Mutating a helical minibinder against a Peptococcus cupin

The starting design was a 77-residue minibinder that laid two helices against a cupin domain-containing protein from Peptococcus, with the first helix making most of the contacts. Every structure and outcome described here reflects a computed view of the interface, not a laboratory measurement.

Target sequence: MIIQDKDMHREMRSQCFGGDGEVEFKFLVPPEKLKGEAKMFNLLTFAPGSSLGLHEHTDNFELYYILEGTATVDDNGTTVDVGPGDMIYTADGAKHSITAKSPMKMIATVIYENKAK

Starting binder: SQRERLEEDDRFYYYMILQLDYEIDRAERKLQKAKAAGGGEESKEEQKRLRKNIKEVRKERREAREKREAVRRRLRQ

Folding the sequences together gives this model.
Amino acid sequence: MIIQDKDMHREMRSQCFGGDGEVEFKFLVPPEKLKGEAKMFNLLTFAPGSSLGLHEHTDNFELYYILEGTATVDDNGTTVDVGPGDMIYTADGAKHSITAKSPMKMIATVIYENKAK
Amino acid sequence: SQRERLEEDDRFYYYMILQLDYEIDRAERKLQKAKAAGGGEESKEEQKRLRKNIKEVRKERREAREKREAVRRRLRQ
């Protein structure tokens, strides 16, 4: 199965998790194709200053992989600048936020914690 | 066409709501398991985190339901 760019669902989300500005969410894989194993596998596009506000991951873990641009991450109380090729991993009740410093794109994926099936 | 896009959005939100239903059910089962395991500090912290998570996912489900209803209203016009 091939999913072409034009067939992907896109929506702008404002003030995500209490953050600033708008972020485009492009759903690379339809929800029904994730088969309850992952919550999302998305491309997120930020204008400078747009952010995802502070939020917590308890029953899942989240991966951000920076493709283009730069951002500042609050990683469980520690502030770090990130750029292309950097990975942010958040799990186990940790909290994080991310604010774009430039036009920025990242892959964001949220995977459910799997205990046993 | 505009109608085709609305129909695609309706299907998208339908499956998003099902995914959020699954997430809530999964988290509720984990909460019940944590309650059954007893009242240790670690268990109480896990229960607190799970309750917060369920509340947040229920908010997400409400928002998805609202977006779907807006799409369905436009399809009925």

On helix 1, binder Phe12 and Met16 rested on target Phe27, while binder Glu23 paired with target Lys39, and binder Arg26 and Lys30 with target Asp59. Helix 2 added salt bridges from binder Glu60 to target Lys39 and from binder Lys67 to target Glu11. Each candidate carried binder mutations and was compared with the baseline, the best design up to that point.

The first candidate, Tyr22Asp in helix 1, left predicted affinity about the same. The tyrosine had leaned on target Gly36, whereas aspartate found no lasting partner. Binder Arg26 lost its links to target Asp59 and Glu113, though new contacts elsewhere may have compensated.

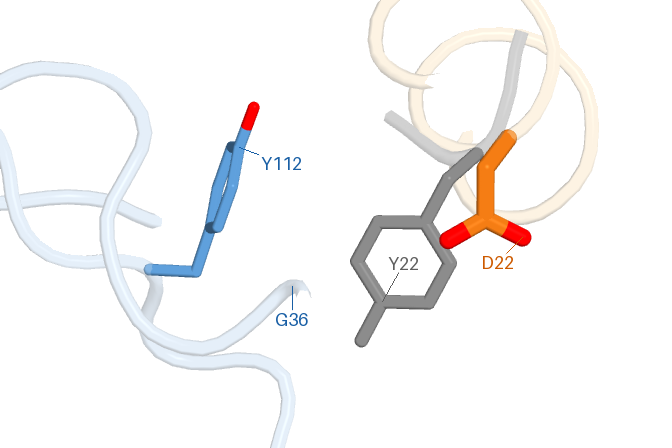
Tyr22Asp near target Gly36 and Tyr112, with the old side chain gray, the new one orange and target residues blue. These views use one predicted model apiece and draw its polar contacts as dashes; the text follows the consensus of the predictions, so the two can differ.

With Lys30Glu in helix 1, the modelled interface deteriorated sharply. Lysine had formed a salt bridge with Asp59 in a target loop, and the mutant could not be placed reliably. Repulsion between the two carboxylates was a plausible cause.

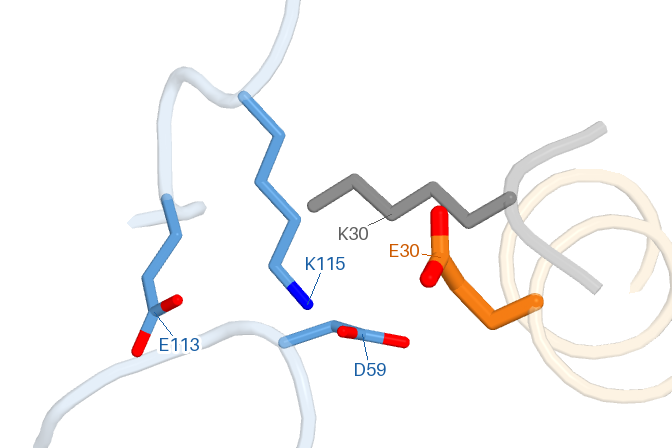
Lys30Glu beside target Asp59, Glu113 and Lys115.

Arg49Lys in helix 2 had an essentially neutral predicted effect. Lysine kept the arginine's positive charge and its packing against target Thr58. It also paired with target Glu56, to no evident benefit.

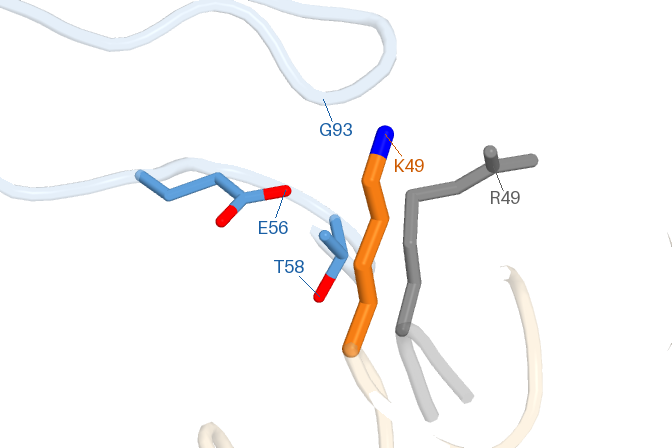
Arg49Lys with target Glu56, Thr58 and Gly93.

Gln19Met in helix 1 made predicted affinity fall. Glutamine had hydrogen-bonded to the backbone of target Ala38 and Lys39. Methionine offered only packing, against target Pro31 and Lys39, and binder Glu23 stopped packing against that lysine. The flexible side chain may not have repaid these losses.

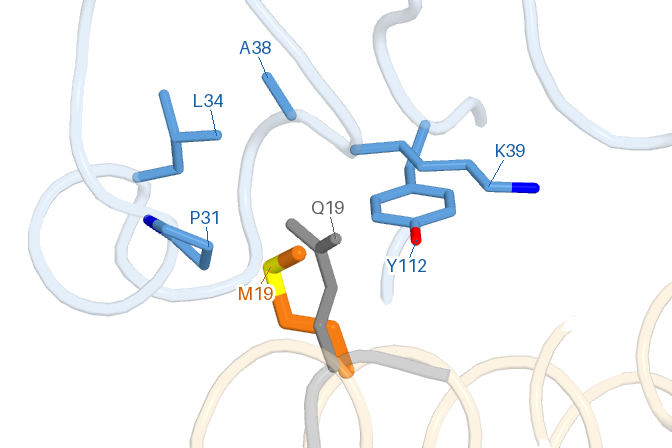
Gln19Met among target Pro31, Ala38 and Lys39.

For Gln19Tyr, Arg26Trp and Lys67Thr together, the predicted effect was strongly negative. No dependable binding arrangement emerged. The mutations removed side chains that had bonded to the target's backbone, Asp59 and Glu11, and put bulky rings on helix 1, but none could be blamed individually.

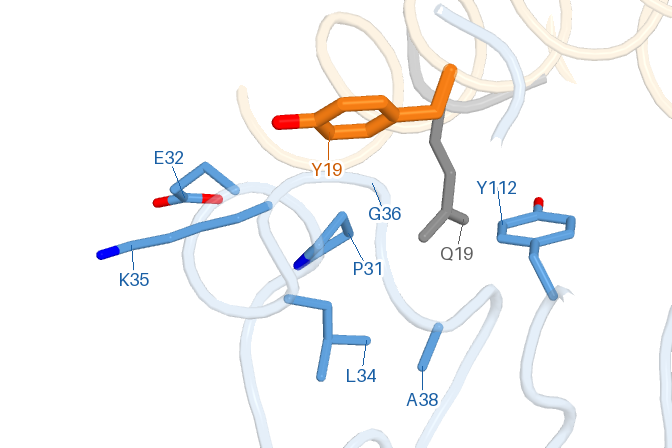
Gln19Tyr near target Pro31, Leu34, Ala38 and Tyr112.

Another candidate combined Phe12Tyr, Tyr15Phe and Lys67Arg, and predicted affinity fell steeply. Binder Phe12 had nestled among target His9, Phe27 and Pro31, with binder Tyr15 on target Glu32 and binder Lys67 between target Glu11 and Arg13. Burying a hydroxyl at position 12 might have been costly, but the mutant's placement was too uncertain to tell.

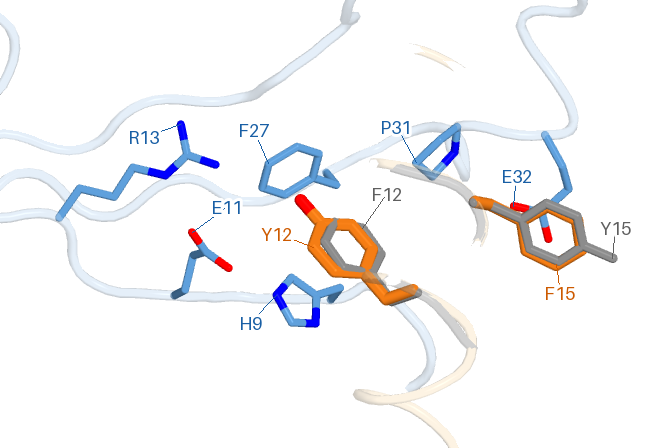
Phe12Tyr and Tyr15Phe laid onto the earlier pose, near target His9, Phe27, Pro31 and Glu32.

Lys30Tyr left the modelled interface about as good as before. Tyrosine gave up the salt bridge to target Asp59 and lay against target Lys115, suggesting that packing could stand in for the charge pair.

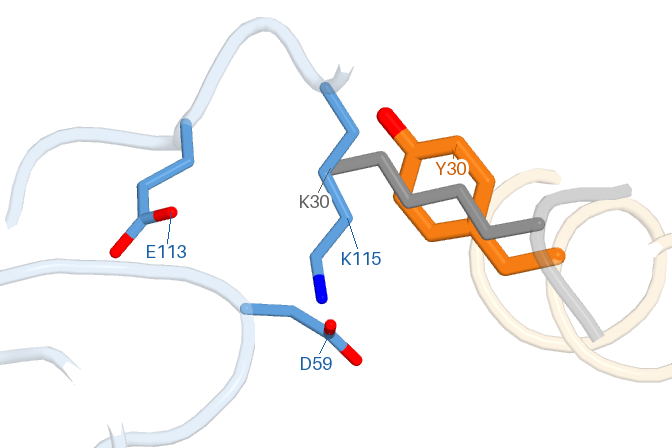
Lys30Tyr with target Asp59, Glu113 and Lys115.

With Glu46Tyr in helix 2, the modelled interface improved. Glutamate had made no consistent contact, while tyrosine lay against target Thr58 and Asp59 and hydrogen-bonded to the latter. Binder Arg49 gained contacts with target Thr58 and Gly93, although binder Arg26 lost its salt bridge. A hydroxyl-bearing ring probably suited this acidic loop better than a carboxylate. This candidate became the baseline.

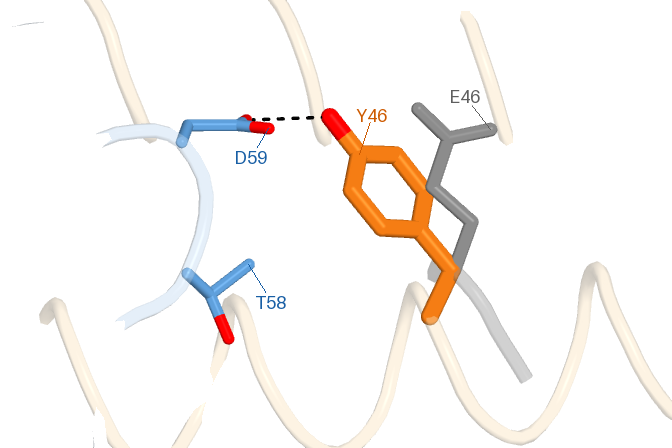
Glu46Tyr beside target Thr58 and Asp59.

Lys30Glu was tried again on this background, and its predicted effect was negative. In place of the lysine's salt bridge, glutamate put a negative charge near target Asp59, supporting the idea of repulsion.

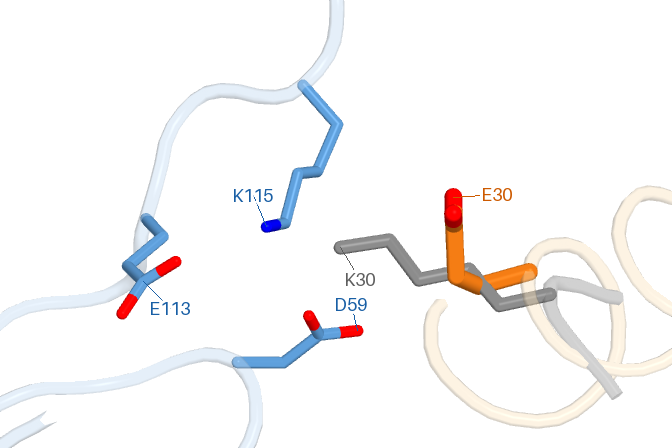
Lys30Glu near target Asp59, Glu113 and Lys115.

With Lys30Arg, predicted affinity rose. Arginine kept the bridge to target Asp59 and added hydrogen bonds to the backbone of target Glu113, Asn114 and Lys115, probably because its broad guanidinium group can serve several acceptors. Binder Tyr22 and Arg26 also bonded to target Asn114. The mutation was carried forward.

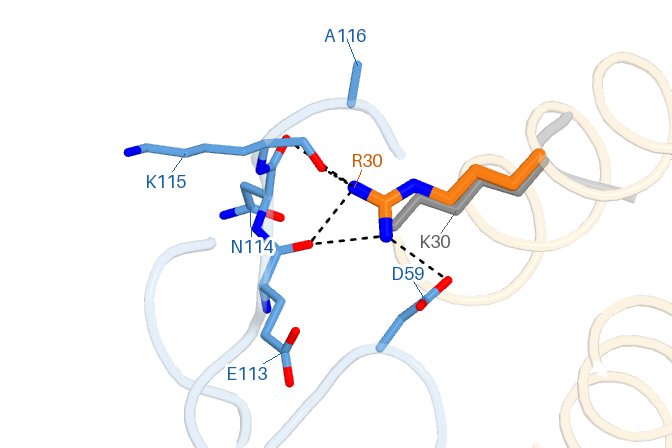
Lys30Arg among target Asp59, Glu113, Asn114 and Lys115.

Glu60Met in helix 2 had a strongly negative predicted effect. Glutamate had paired with Lys39 on a target strand, which methionine merely grazed, and binder Tyr22 and Arg26 lost their bonds to target Asn114. That lysine appeared to need its acidic partner.

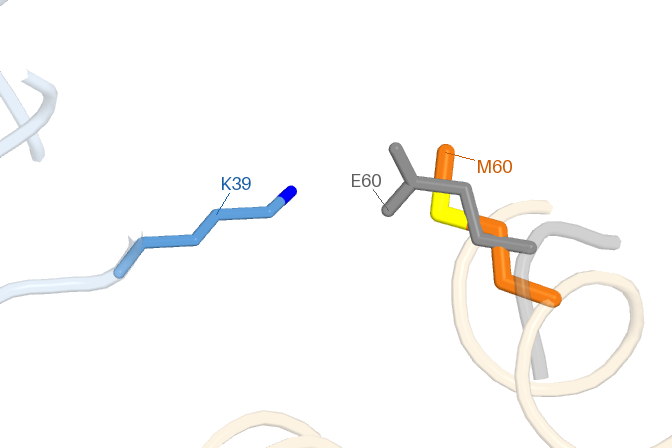
Glu60Met beside target Lys39.

When Met16Ile, Arg26Ser and Lys52Gln were combined, the modelled interface deteriorated badly, and the binder sat differently. Binder Ile16 lacked methionine's packing against target Phe27. Binder Ser26 met target Gly36 instead of the arginine's partners around target Tyr112, and binder Gln52 held no lasting contact. Their separate contributions remained unknown.

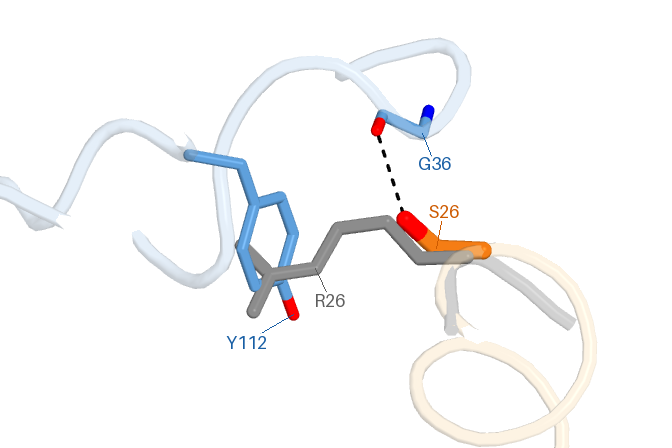
Arg26Ser near target Gly36 and Tyr112, with the old binder laid onto the new pose.

Gln19Val, Lys52Arg and Glu56Gln together had a positive predicted effect. Valine traded glutamine's backbone hydrogen bonds for packing against target Pro31 and Lys39. On helix 2, binder Arg52 turned a glancing contact with target Glu56 into a salt bridge, and the binder's own position 56, previously unengaged, reached target Phe17. Methionine at position 19 had touched the same residues as valine and fared poorly, so the gain could not be assigned to valine, or to any one mutation. All three entered the baseline.

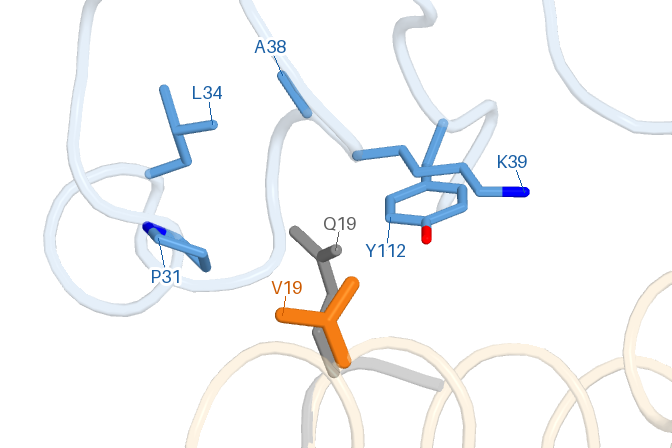
Gln19Val among target Pro31, Ala38 and Lys39.

Arg26Tyr in helix 1 caused predicted affinity to fall. Arginine had rested on target Tyr112 and bonded to target Asn114 and the backbone of Asp59 and Glu113. Tyrosine only brushed Asn114, and binder Tyr22 lost its contacts too. A rigid ring apparently could not reproduce arginine's mix of reach, packing and hydrogen bonding.

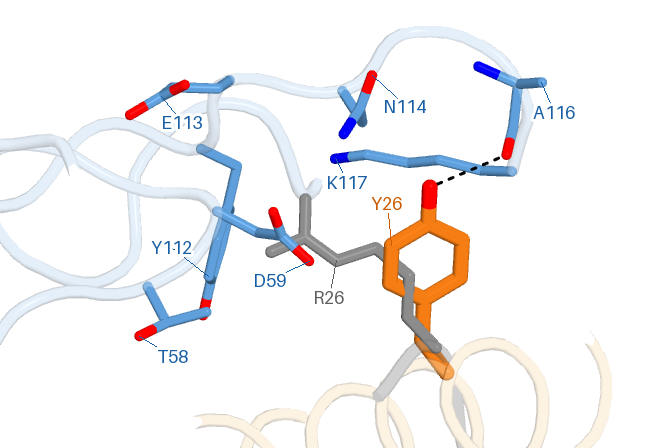
Arg26Tyr with target Asp59, Tyr112, Glu113 and Asn114.

With Asp9Tyr, Leu20Trp and Arg30His, all in helix 1, the modelled interface deteriorated severely. Binder Tyr9 replaced a hydrogen bond to target His9 with packing, and binder Trp20 pressed on target Lys39, which leucine had hardly reached. Binder His30 hydrogen-bonded to target Asp59 but lacked arginine's salt bridge and backbone bonds. Any of these changes could have contributed.

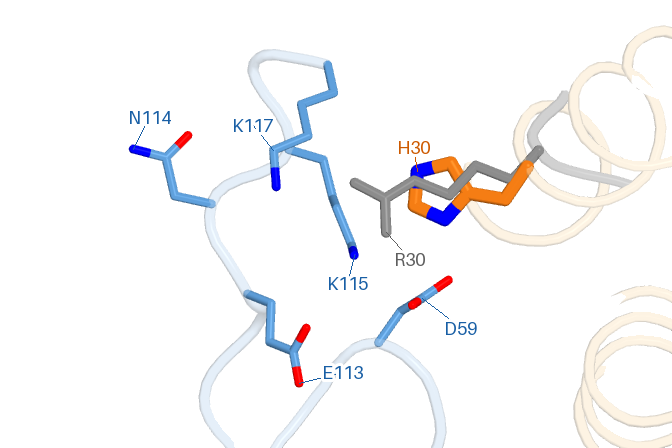
Arg30His near target Asp59, Glu113, Lys115 and Lys117.

Tyr22His left predicted affinity roughly unchanged. Histidine lost the tyrosine's contacts with target Tyr112 and Asn114, and binder Arg26 lost its bonds to the target backbone. The contacts did not explain why this cost so little, and the baseline kept tyrosine.

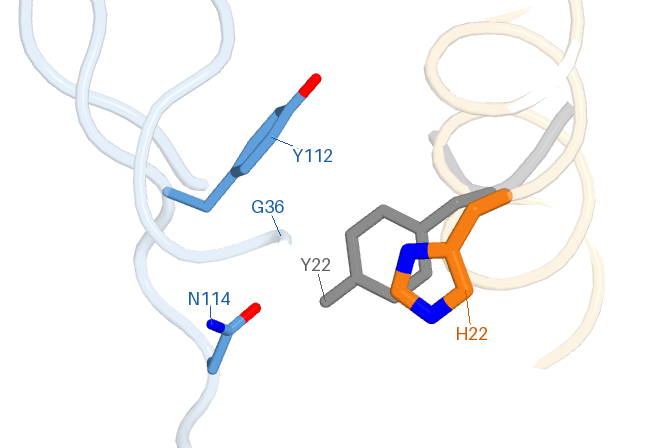
Tyr22His beside target Gly36, Tyr112 and Asn114.

For Tyr15Arg in helix 1, the predicted effect was negative. Arginine retained the packing against Glu32 in a target helix and added a salt bridge to it. Binder Val19 and Tyr22 lost contacts, but similar losses had been tolerated with Tyr22His, so the cause stayed unclear.

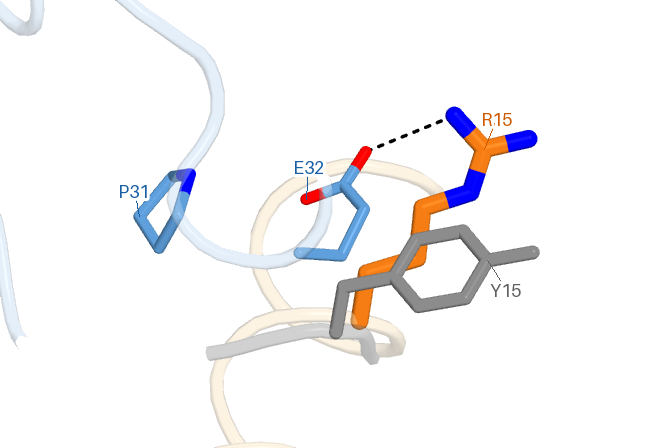
Tyr15Arg with target Pro31 and Glu32.

The best design overall carried Gln19Val, Lys30Arg, Glu46Tyr, Lys52Arg and Glu56Gln. Its interface was modelled with confidence and had improved greatly over the start.

Final binder: SQRERLEEDDRFYYYMILVLDYEIDRAERRLQKAKAAGGGEESKEYQKRLRRNIKQVRKERREAREKREAVRRRLRQ

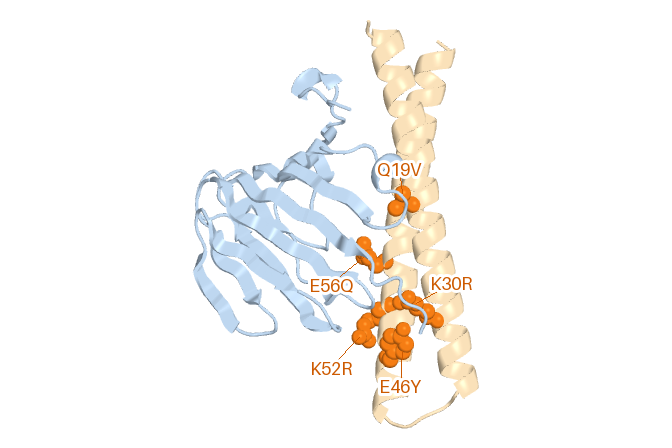
The final complex, with the target pale blue, the binder pale orange and the mutated side chains as orange spheres.

The predictions favored a binder that covered target Phe27 and Pro31 with nonpolar side chains, here Phe12, Met16 and Val19, and met target Lys39 with the acids Glu23 and Glu60. Around target Thr58, Asp59 and the C-terminal loop, they favored tyrosine at binder position 46 and arginines at 26 and 30, all able to pack and donate hydrogen bonds. Single mutations supported those three choices, as well as keeping binder Glu60 and Tyr15. Binder Val19, Arg52 and Gln56 were supported only as a group, while positions 22 and 49 tolerated the substitutions tried.

The predictions argued against an acid at binder position 30, methionine at 19 or 60, tyrosine at 26 and arginine at 15. An added salt bridge did not reliably raise predicted affinity, and the clearest gains came from side chains that combined packing with hydrogen bonds to the target's loops.